The binder, a nanobody, covers a patch of polyhydroxyalkanoic acid synthase made of a largely nonpolar helical stretch, the end of another helix, and a neighbouring strand and loop.

Target sequence: MSSIDIRHDHSRTPAQARAAIEDAARKLTDRYGIASHWEGDTLRIARAGVDGAINLLPQQVQVTAELGFLLSAMQPMVESEIRRLLAEKLA

Starting nanobody: EVQLVESGGGLVQAGGSLRLSCAASGSISSYDILGWYRQAPGKQRVVVASILGDDFTGYSNSVKGRFTISRDNAKNTVYLQMNSLKPEDTAVYYCWLQNPGGNKYWGQGTQVTVSS

Predicted structure:
């Protein structure tokens, strides 16, 4: 079991941050088949082998994820991609 | 419901190369997670490489730079190119697939033996 916890500060409004996260989630669904749904200010992200959340906080986004055994070798690549996407969408 | 069959194993001297193939009985989707794990006698299984989509790949530290996973969806096949083989790579190698719904499949394995 592998765990990811990444925090990214931003200066966007809450609405702008939410829209950026929704756009990123749509791309993950299209490319990787990852389902998502909102629970308040948290976007839950799930598929078999990946259980994650994106928390909208004041001036910050926190991404957490749990990777199953079969995806454990991918953790560095997943972390790098999350950091890249957050920098791109919430610059 | 999906059957996976590994091939390409064998005996090879250290420093050599092998290419493992894994043929699936049905269509492989870009949403399927595929990979390889290996198990040596008396040892726990170890994930070797994983691939999601066409090019989102991961490798264990012991094989990085030496092994390459790839997939050919038109042929319903996953590959593991193994270069610079070491005796420590000796194991049974298993292909696996996990679909988005959580179903997991794996084959019966192919033996790789690396002699010094």

On the target, the helical stretch runs from F69 to E81, the other helix ends in R31 and Y32, and the strand carries R47, followed by A48 in the loop. Numbering is sequential along each chain, with no antibody scheme, and every edit is in the binder. All structures and binding changes here come from computer prediction, not from measurement. Each candidate is compared with the baseline, the best design up to that point.

The binder's S50, in CDR2, lies against the target's M74 and hydrogen-bonds to the backbone of its L70. Is the S50D candidate predicted to bind more weakly than the baseline, or more strongly?

Much more weakly, most likely: the model cannot place it reliably on the target. Aspartate probably pays heavily for burying a charge beside methionine and a backbone carbonyl.

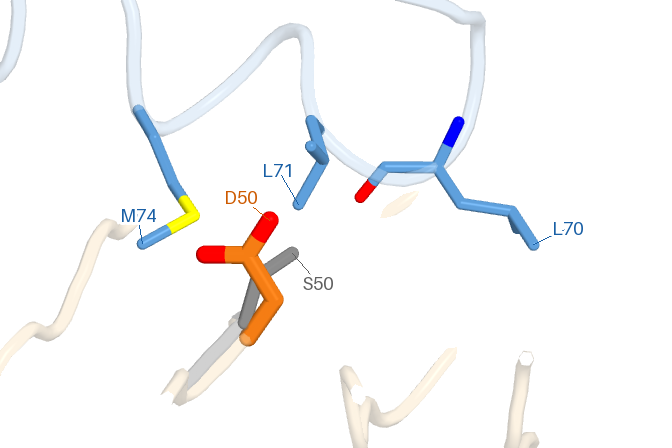
S50D, laid onto the baseline's pose near the target's L70, L71 and M74, with the old side chain gray, the new one orange and target residues blue. These views use one predicted model apiece and draw its polar contacts as dashes; the text counts only contacts that most of the models share.

In CDR1, Y31 covers the target's D30 to G33 and hydrogen-bonds with its D30 and R47, while I33 rests on the target's R47 and L71. L52 in CDR2 meets the target's Y32. Would Y31V, I33V and L52G together strengthen the grip?

No, the predicted grip weakens sharply, and no dependable complex emerges. All three side chains shrink, which plausibly strips away packing, but the blame cannot be divided.

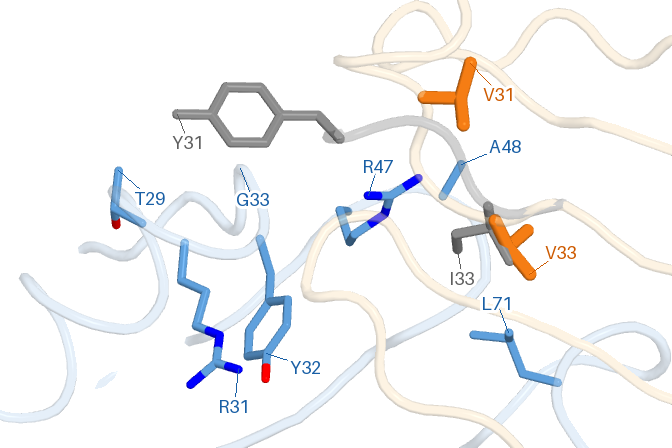
Y31V and I33V, laid onto the baseline's pose beside the target's Y32, R47 and L71.

G58 in CDR2 grazes the target's A73 and M74, its neighbour Y59 brushes A73, and W96 in CDR3 lies on the target's L70. Is a candidate with G58F, Y59I and W96L a weaker or stronger partner?

Far weaker, it appears from the prediction, which leaves its position uncertain. A ring replacing glycine could crowd the helix, and leucine may cover L70 less well than tryptophan.

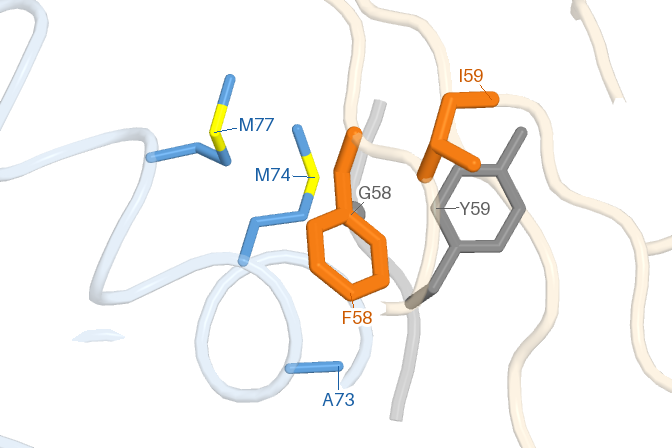
G58F and Y59I by the target's A73, M74 and M77.

Assume Q98L is introduced in CDR3, where the glutamine sits against the target's A48. Is binding predicted to drop?

No, it is predicted to rise, and this candidate becomes the baseline. L98 keeps the contact with A48 and adds a hydrogen bond from its backbone to the target's R47. A nonpolar side chain probably suits alanine's methyl group better than an amide does.

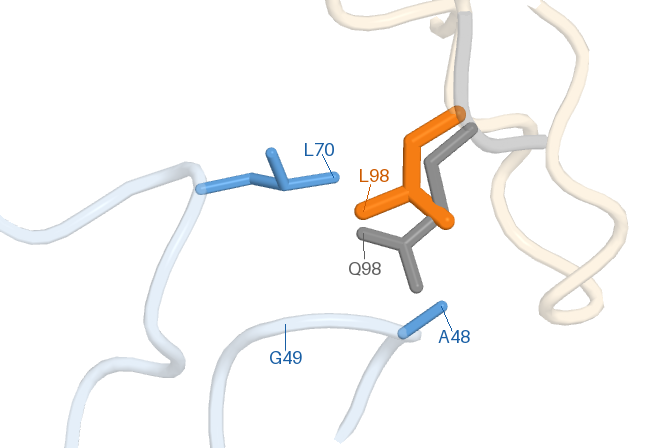
Q98L beside the target's A48, G49 and L70.

S50 touches the target's M74, and F56 in CDR2 spreads over its M74, M77, V78 and E81. P100 in CDR3 leans on the target's R47 and shares a backbone hydrogen bond with its A48. Would S50R, F56H and P100D compromise the hold?

Yes, the model expects severe damage and offers no trustworthy arrangement. Long, charged arginine seems ill suited to serine's spot, and histidine is polar for a methionine-rich surface, though neither is tested alone.

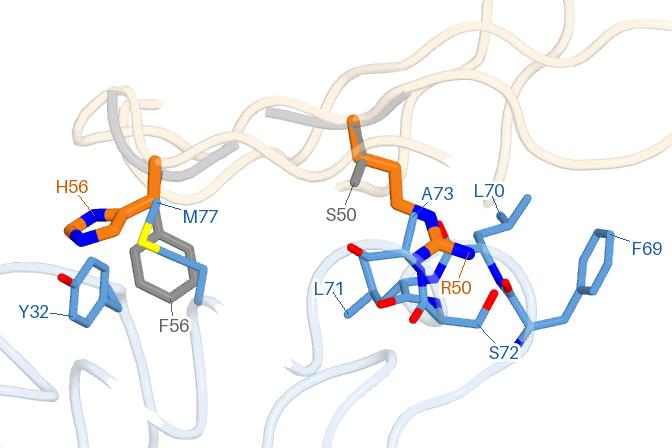
F56H and S50R, laid onto the baseline's pose near the target's Y32, L70 and M77.

G58 skims the target's A73 and M74, while L98 contacts its A48 and bonds to its R47. Would a candidate with G58D and L98W be expected to bind more weakly or more strongly?

Far more weakly, the prediction suggests, with no settled binding position. Aspartate adds a charged side chain where there was none, and tryptophan may be too bulky beside A48. Either could be responsible.

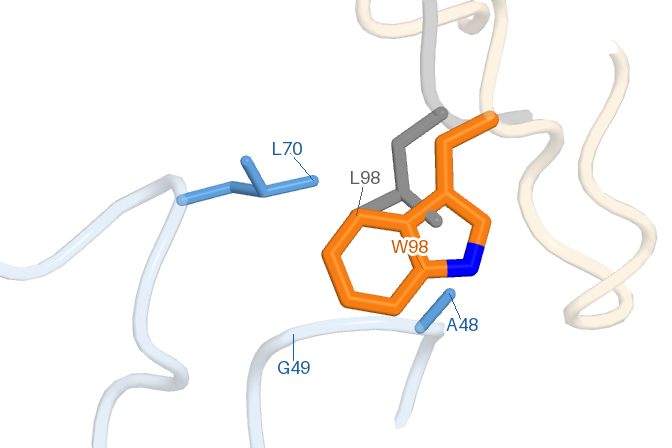
L98W near the target's A48, G49 and L70.

Would Y31R with F56Y strengthen the grip? The binder's Y31 spans the target's D30 to G33, and F56 covers its M74, M77, V78 and E81.

No, predicted binding stays roughly level, so the baseline stands. The new arginine hydrogen-bonds to the backbone of the target's T29 and D30, packs against its Y32 and G33, and keeps the backbone bond to its R47. Y56 gives up the target's M74 and V78 but reaches its Y32 and hydrogen-bonds to its E81. The binder's Y59 also gains a backbone bond with the target's A73. Polar gains may simply offset lost packing.

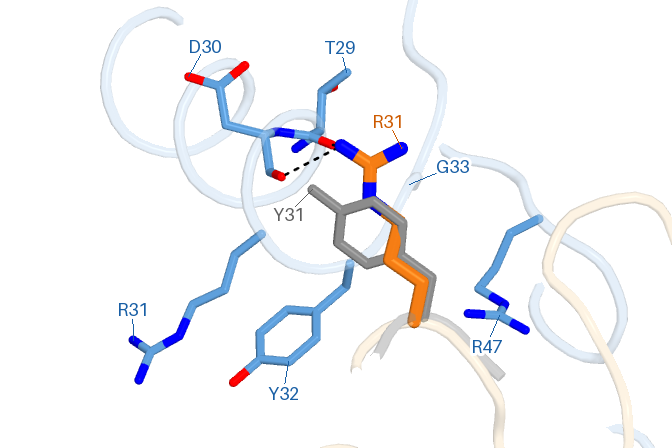
Y31R among the target's T29, D30, Y32 and R47.

Y59 has only a glancing contact with the target's A73. Is the Y59V candidate a weaker or stronger partner?

Apparently neither, by the model's estimate, and the edit is not kept. Valine brushes A73 just as lightly, and the binder's framework R45 leaves the target's F69. Neither the ring nor that framework contact seems to contribute much.

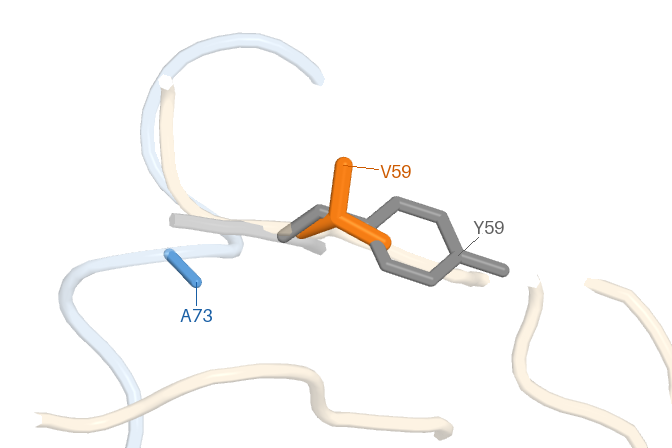
Y59V next to the target's A73.

Assume G58N is introduced alone, at the glycine bordering the target's A73 and M74. Is binding predicted to drop?

Yes, it is predicted to drop steeply, and no convincing complex forms. With the phenylalanine and aspartate candidates faring similarly, the likely lesson is that this spot has little room for a side chain, or needs glycine's backbone freedom.

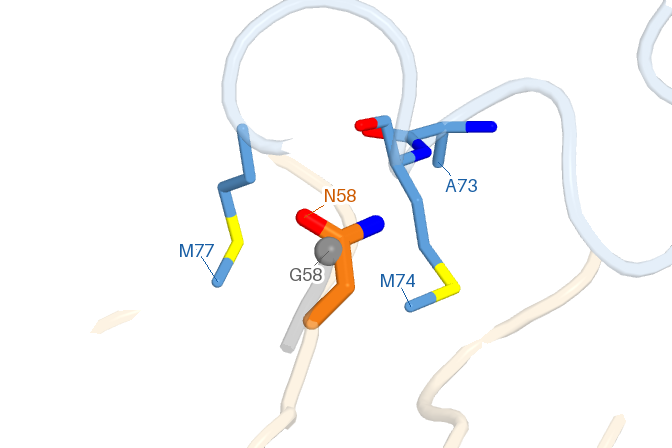
G58N by the target's A73, M74 and M77.

Would Y31S, F56T and L98Q compromise the hold? The residues they replace lie on the target's D30 to G33, its helix around M77, and its A48, respectively.

Yes, badly, according to a prediction that cannot fix where the binder sits. L98Q undoes an earlier gain, and swapping two aromatic rings for small polar groups probably removes much of the buried surface.

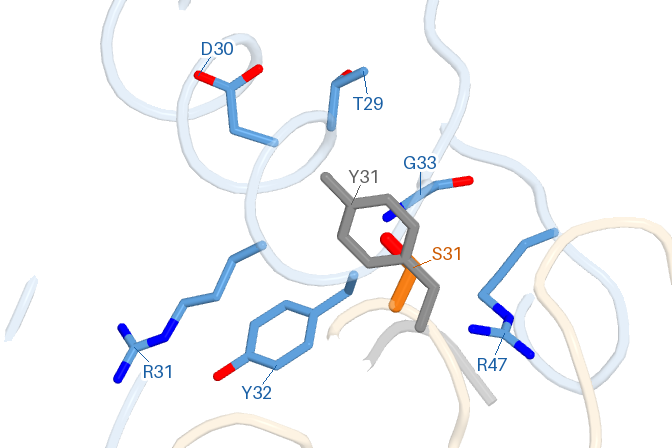
Y31S near the target's D30, R31, Y32 and R47.

I33 rests on the target's R47 and L71, S50 on its M74, and L52 on its Y32. Is a candidate with I33L, S50L and L52N predicted to bind more weakly or more strongly?

Much more weakly, most likely; its modelled placement is unreliable. Leucine may overfill position 50, asparagine offers tyrosine less nonpolar surface, and even I33L changes the shape. Their effects cannot be separated.

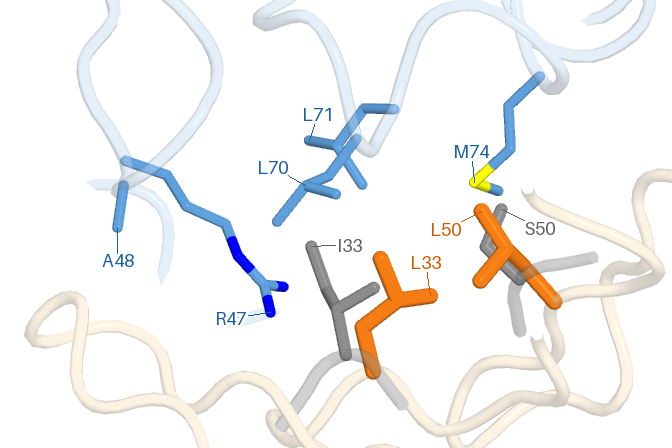
I33L and S50L beside the target's R47, L71 and M74.

In CDR2, I51 hardly reaches the target's M74. D55, which forms a salt bridge with the target's R31 in the starting design, only brushes R31 and M77 in this baseline. Would I51V and D55S strengthen the grip?

No, computed binding stays about where it is, and neither edit is kept. V51 still skims M74, and S55 makes no lasting contact. The aspartate's charge looks dispensable here.

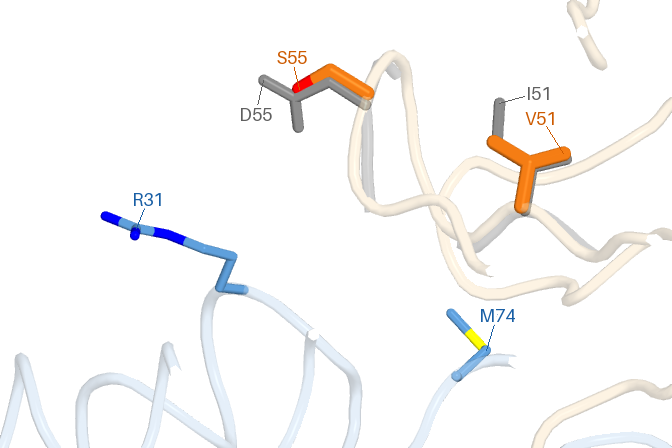
D55S and I51V with the target's R31 and M74.

Is a candidate with I51D and F56L a weaker or stronger partner? I51 sits at the fringe of the target's M74, while F56 covers its M74, M77, V78 and E81.

Weaker, the model suggests. D51 has no stable contact, and L56 touches the target's Y32, M74 and M77 but misses V78 and E81. The binder's S50 regains its bond to the target's L70, and L52 meets the target's M74. These gains are probably outweighed by leucine's shorter reach or the new charge at 51.

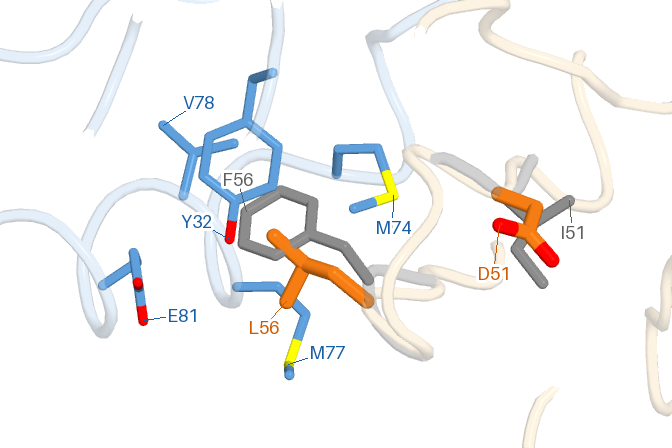
F56L and I51D near the target's M74, M77, V78 and E81.

Assume Y31L, G53L and P100L are introduced. Y31 covers the target's D30 to G33, G53 in CDR2 has no regular contact, and P100 lies on the target's R47 and bonds to its A48. Is binding predicted to drop?

No, it is predicted to rise, and all three edits enter the baseline. L31 retains the target's Y32 and the backbone bond to its R47, L53 packs against the target's R31 and Y32, and L100 makes only light contacts. The binder's F56 also reaches Y32, its K104 settles back onto the target's L70, and L98 loses its bond to R47. A nonpolar cluster around Y32 may explain the gain, though no single edit can be credited.

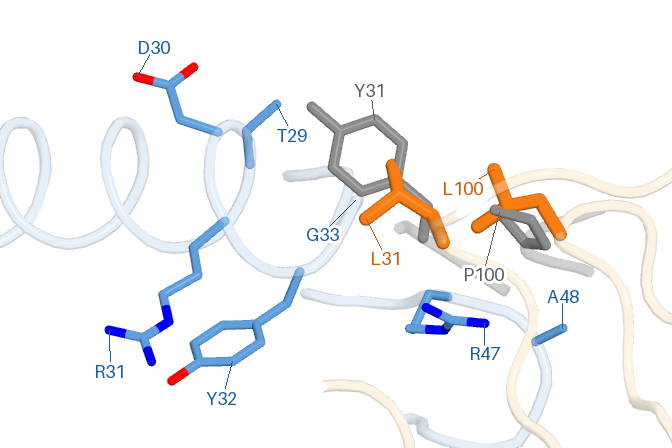
Y31L and P100L by the target's Y32, G33, R47 and A48.

F56 now touches the target's Y32, M74, M77, V78 and E81, while G102 in CDR3 grazes its A48. Would F56L with G102D compromise the hold?

Yes, the predicted hold loosens. D102 packs against A48, but L56 keeps only Y32 and M77. Both candidates with leucine at 56 lose ground, which suggests that the ring's breadth matters, although each carries a second edit.

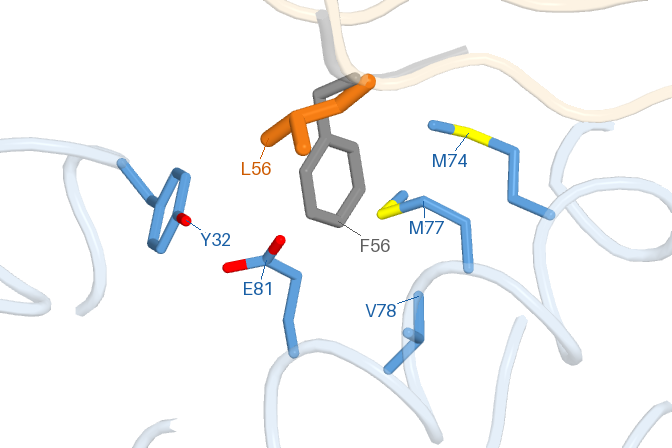
F56L against the target's Y32, M74, M77 and V78.

L31 lies on the target's Y32 and bonds through its backbone to the target's R47, and I51 just reaches the target's M74. Would a candidate with L31V and I51T be expected to bind more weakly or more strongly?

Far more weakly, by the model's estimate. V31 keeps the backbone bond but loses Y32, and T51 drifts out of contact. L100 gains packing on the target's G33 and R47, while K104 leaves its L70. Valine may be too short for Y32, and a polar residue at 51 may unsettle CDR2.

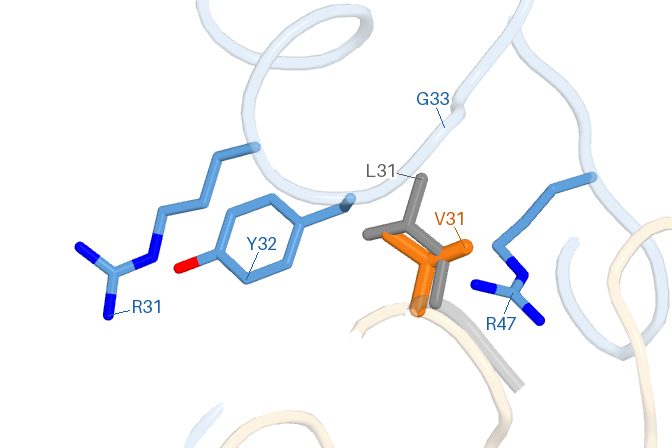
L31V near the target's R31, Y32 and R47.

Would T57Q strengthen the grip? This CDR2 threonine lies at the edge of the target's M74 and M77.

No, modelled binding is about the same, and the baseline stays. Glutamine touches both methionines just as faintly, so the side chain probably points mostly away from them.

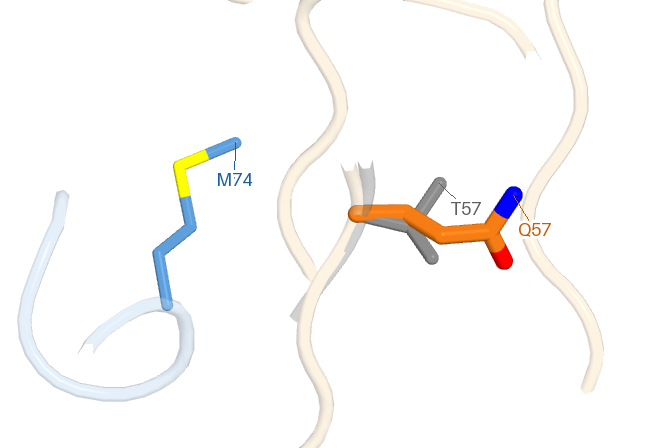
T57Q beside the target's M74.

S50 meets the target's M74, L53 its R31 and Y32, and Y59 just reaches its A73. Is a candidate with S50T, L53F and Y59T a weaker or stronger partner?

Far weaker, it appears from the prediction. Yet all three positions keep their contacts, T50 adds a hydrogen bond to the backbone of the target's L70, and L100 gains packing on its R47. A salt bridge present in this baseline, from the binder's D55 to the target's R31, disappears, but D55 seemed dispensable earlier. The contacts do not explain so large a fall.

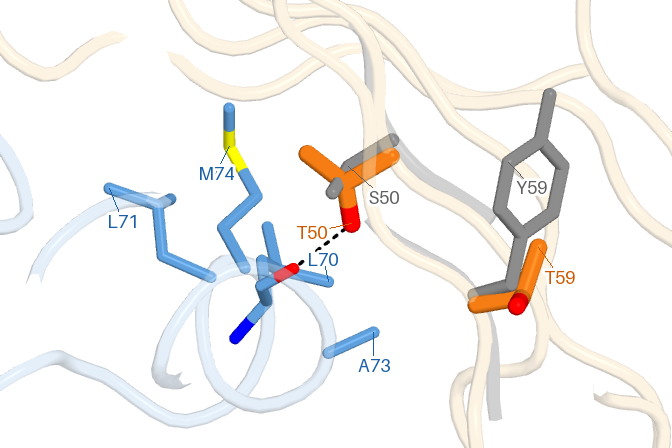
S50T and Y59T by the target's L70, A73 and M74.

Assume G102S and K104L are introduced in CDR3, where the glycine skims the target's A48 and the lysine lies on its L70. Is binding predicted to drop?

No, it is predicted to rise, and both edits are kept. S102 still only brushes A48, L104 packs against L70, and the binder's W96 extends to the target's L71. Replacing a charged side chain with leucine plausibly suits this greasy spot, though serine may contribute too.

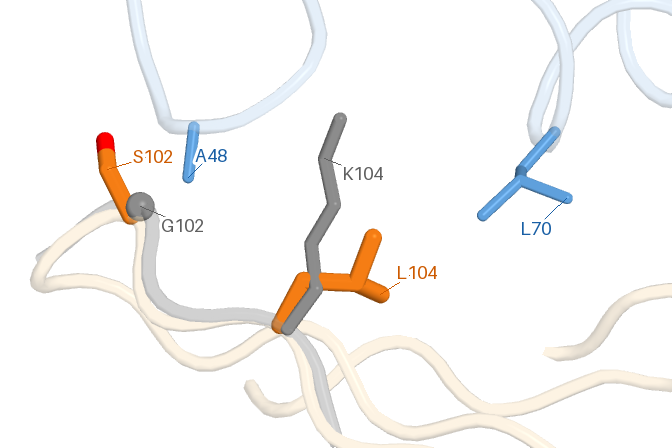
K104L and G102S beside the target's L70 and A48.

That candidate is the best overall. It carries Y31L, G53L, Q98L, P100L, G102S and K104L, and is predicted to bind far better than the starting design, with a confidently modelled interface.

Final nanobody: EVQLVESGGGLVQAGGSLRLSCAASGSISSLDILGWYRQAPGKQRVVVASILLDDFTGYSNSVKGRFTISRDNAKNTVYLQMNSLKPEDTAVYYCWLLNLGSNLYWGQGTQVTVSS

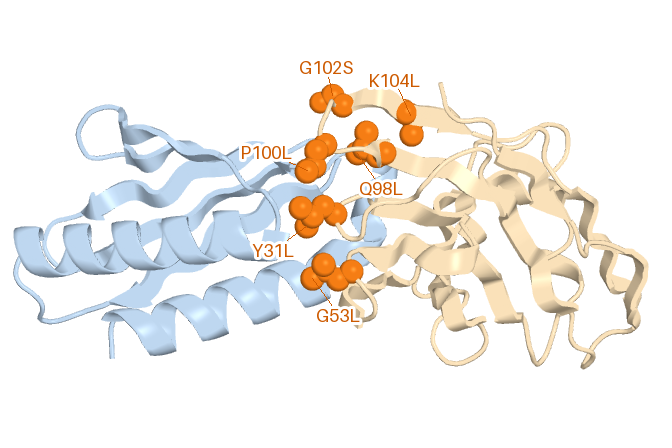
The whole final complex, with the target pale blue, the binder pale orange and side chains that differ from the start as orange spheres.

For this target, the predictions favor well-fitted nonpolar packing. The target's F69, L70 and L71 are covered by the binder's I33, W96, L104 and framework Y37 and V47. The target's Y32 is surrounded by the binder's L31, L52, L53 and F56, and its A48 is better served by leucine than by glutamine at binder position 98.

In the binder, position 31 seems to need a side chain long enough to reach Y32, along with its backbone bond to the target's R47. Position 56 appears to want a broad aromatic ring for the target's M74, M77 and V78. Serine at 50 and glycine at 58 are best left alone, since every candidate changing either falls steeply in the predictions. Positions 55, 57 and 59 look more tolerant. The predictions argue against burying charge beside M74, placing polar residues at 51, and shrinking the side chains that carry the interface, and they show that an extra hydrogen bond is no guarantee of a gain.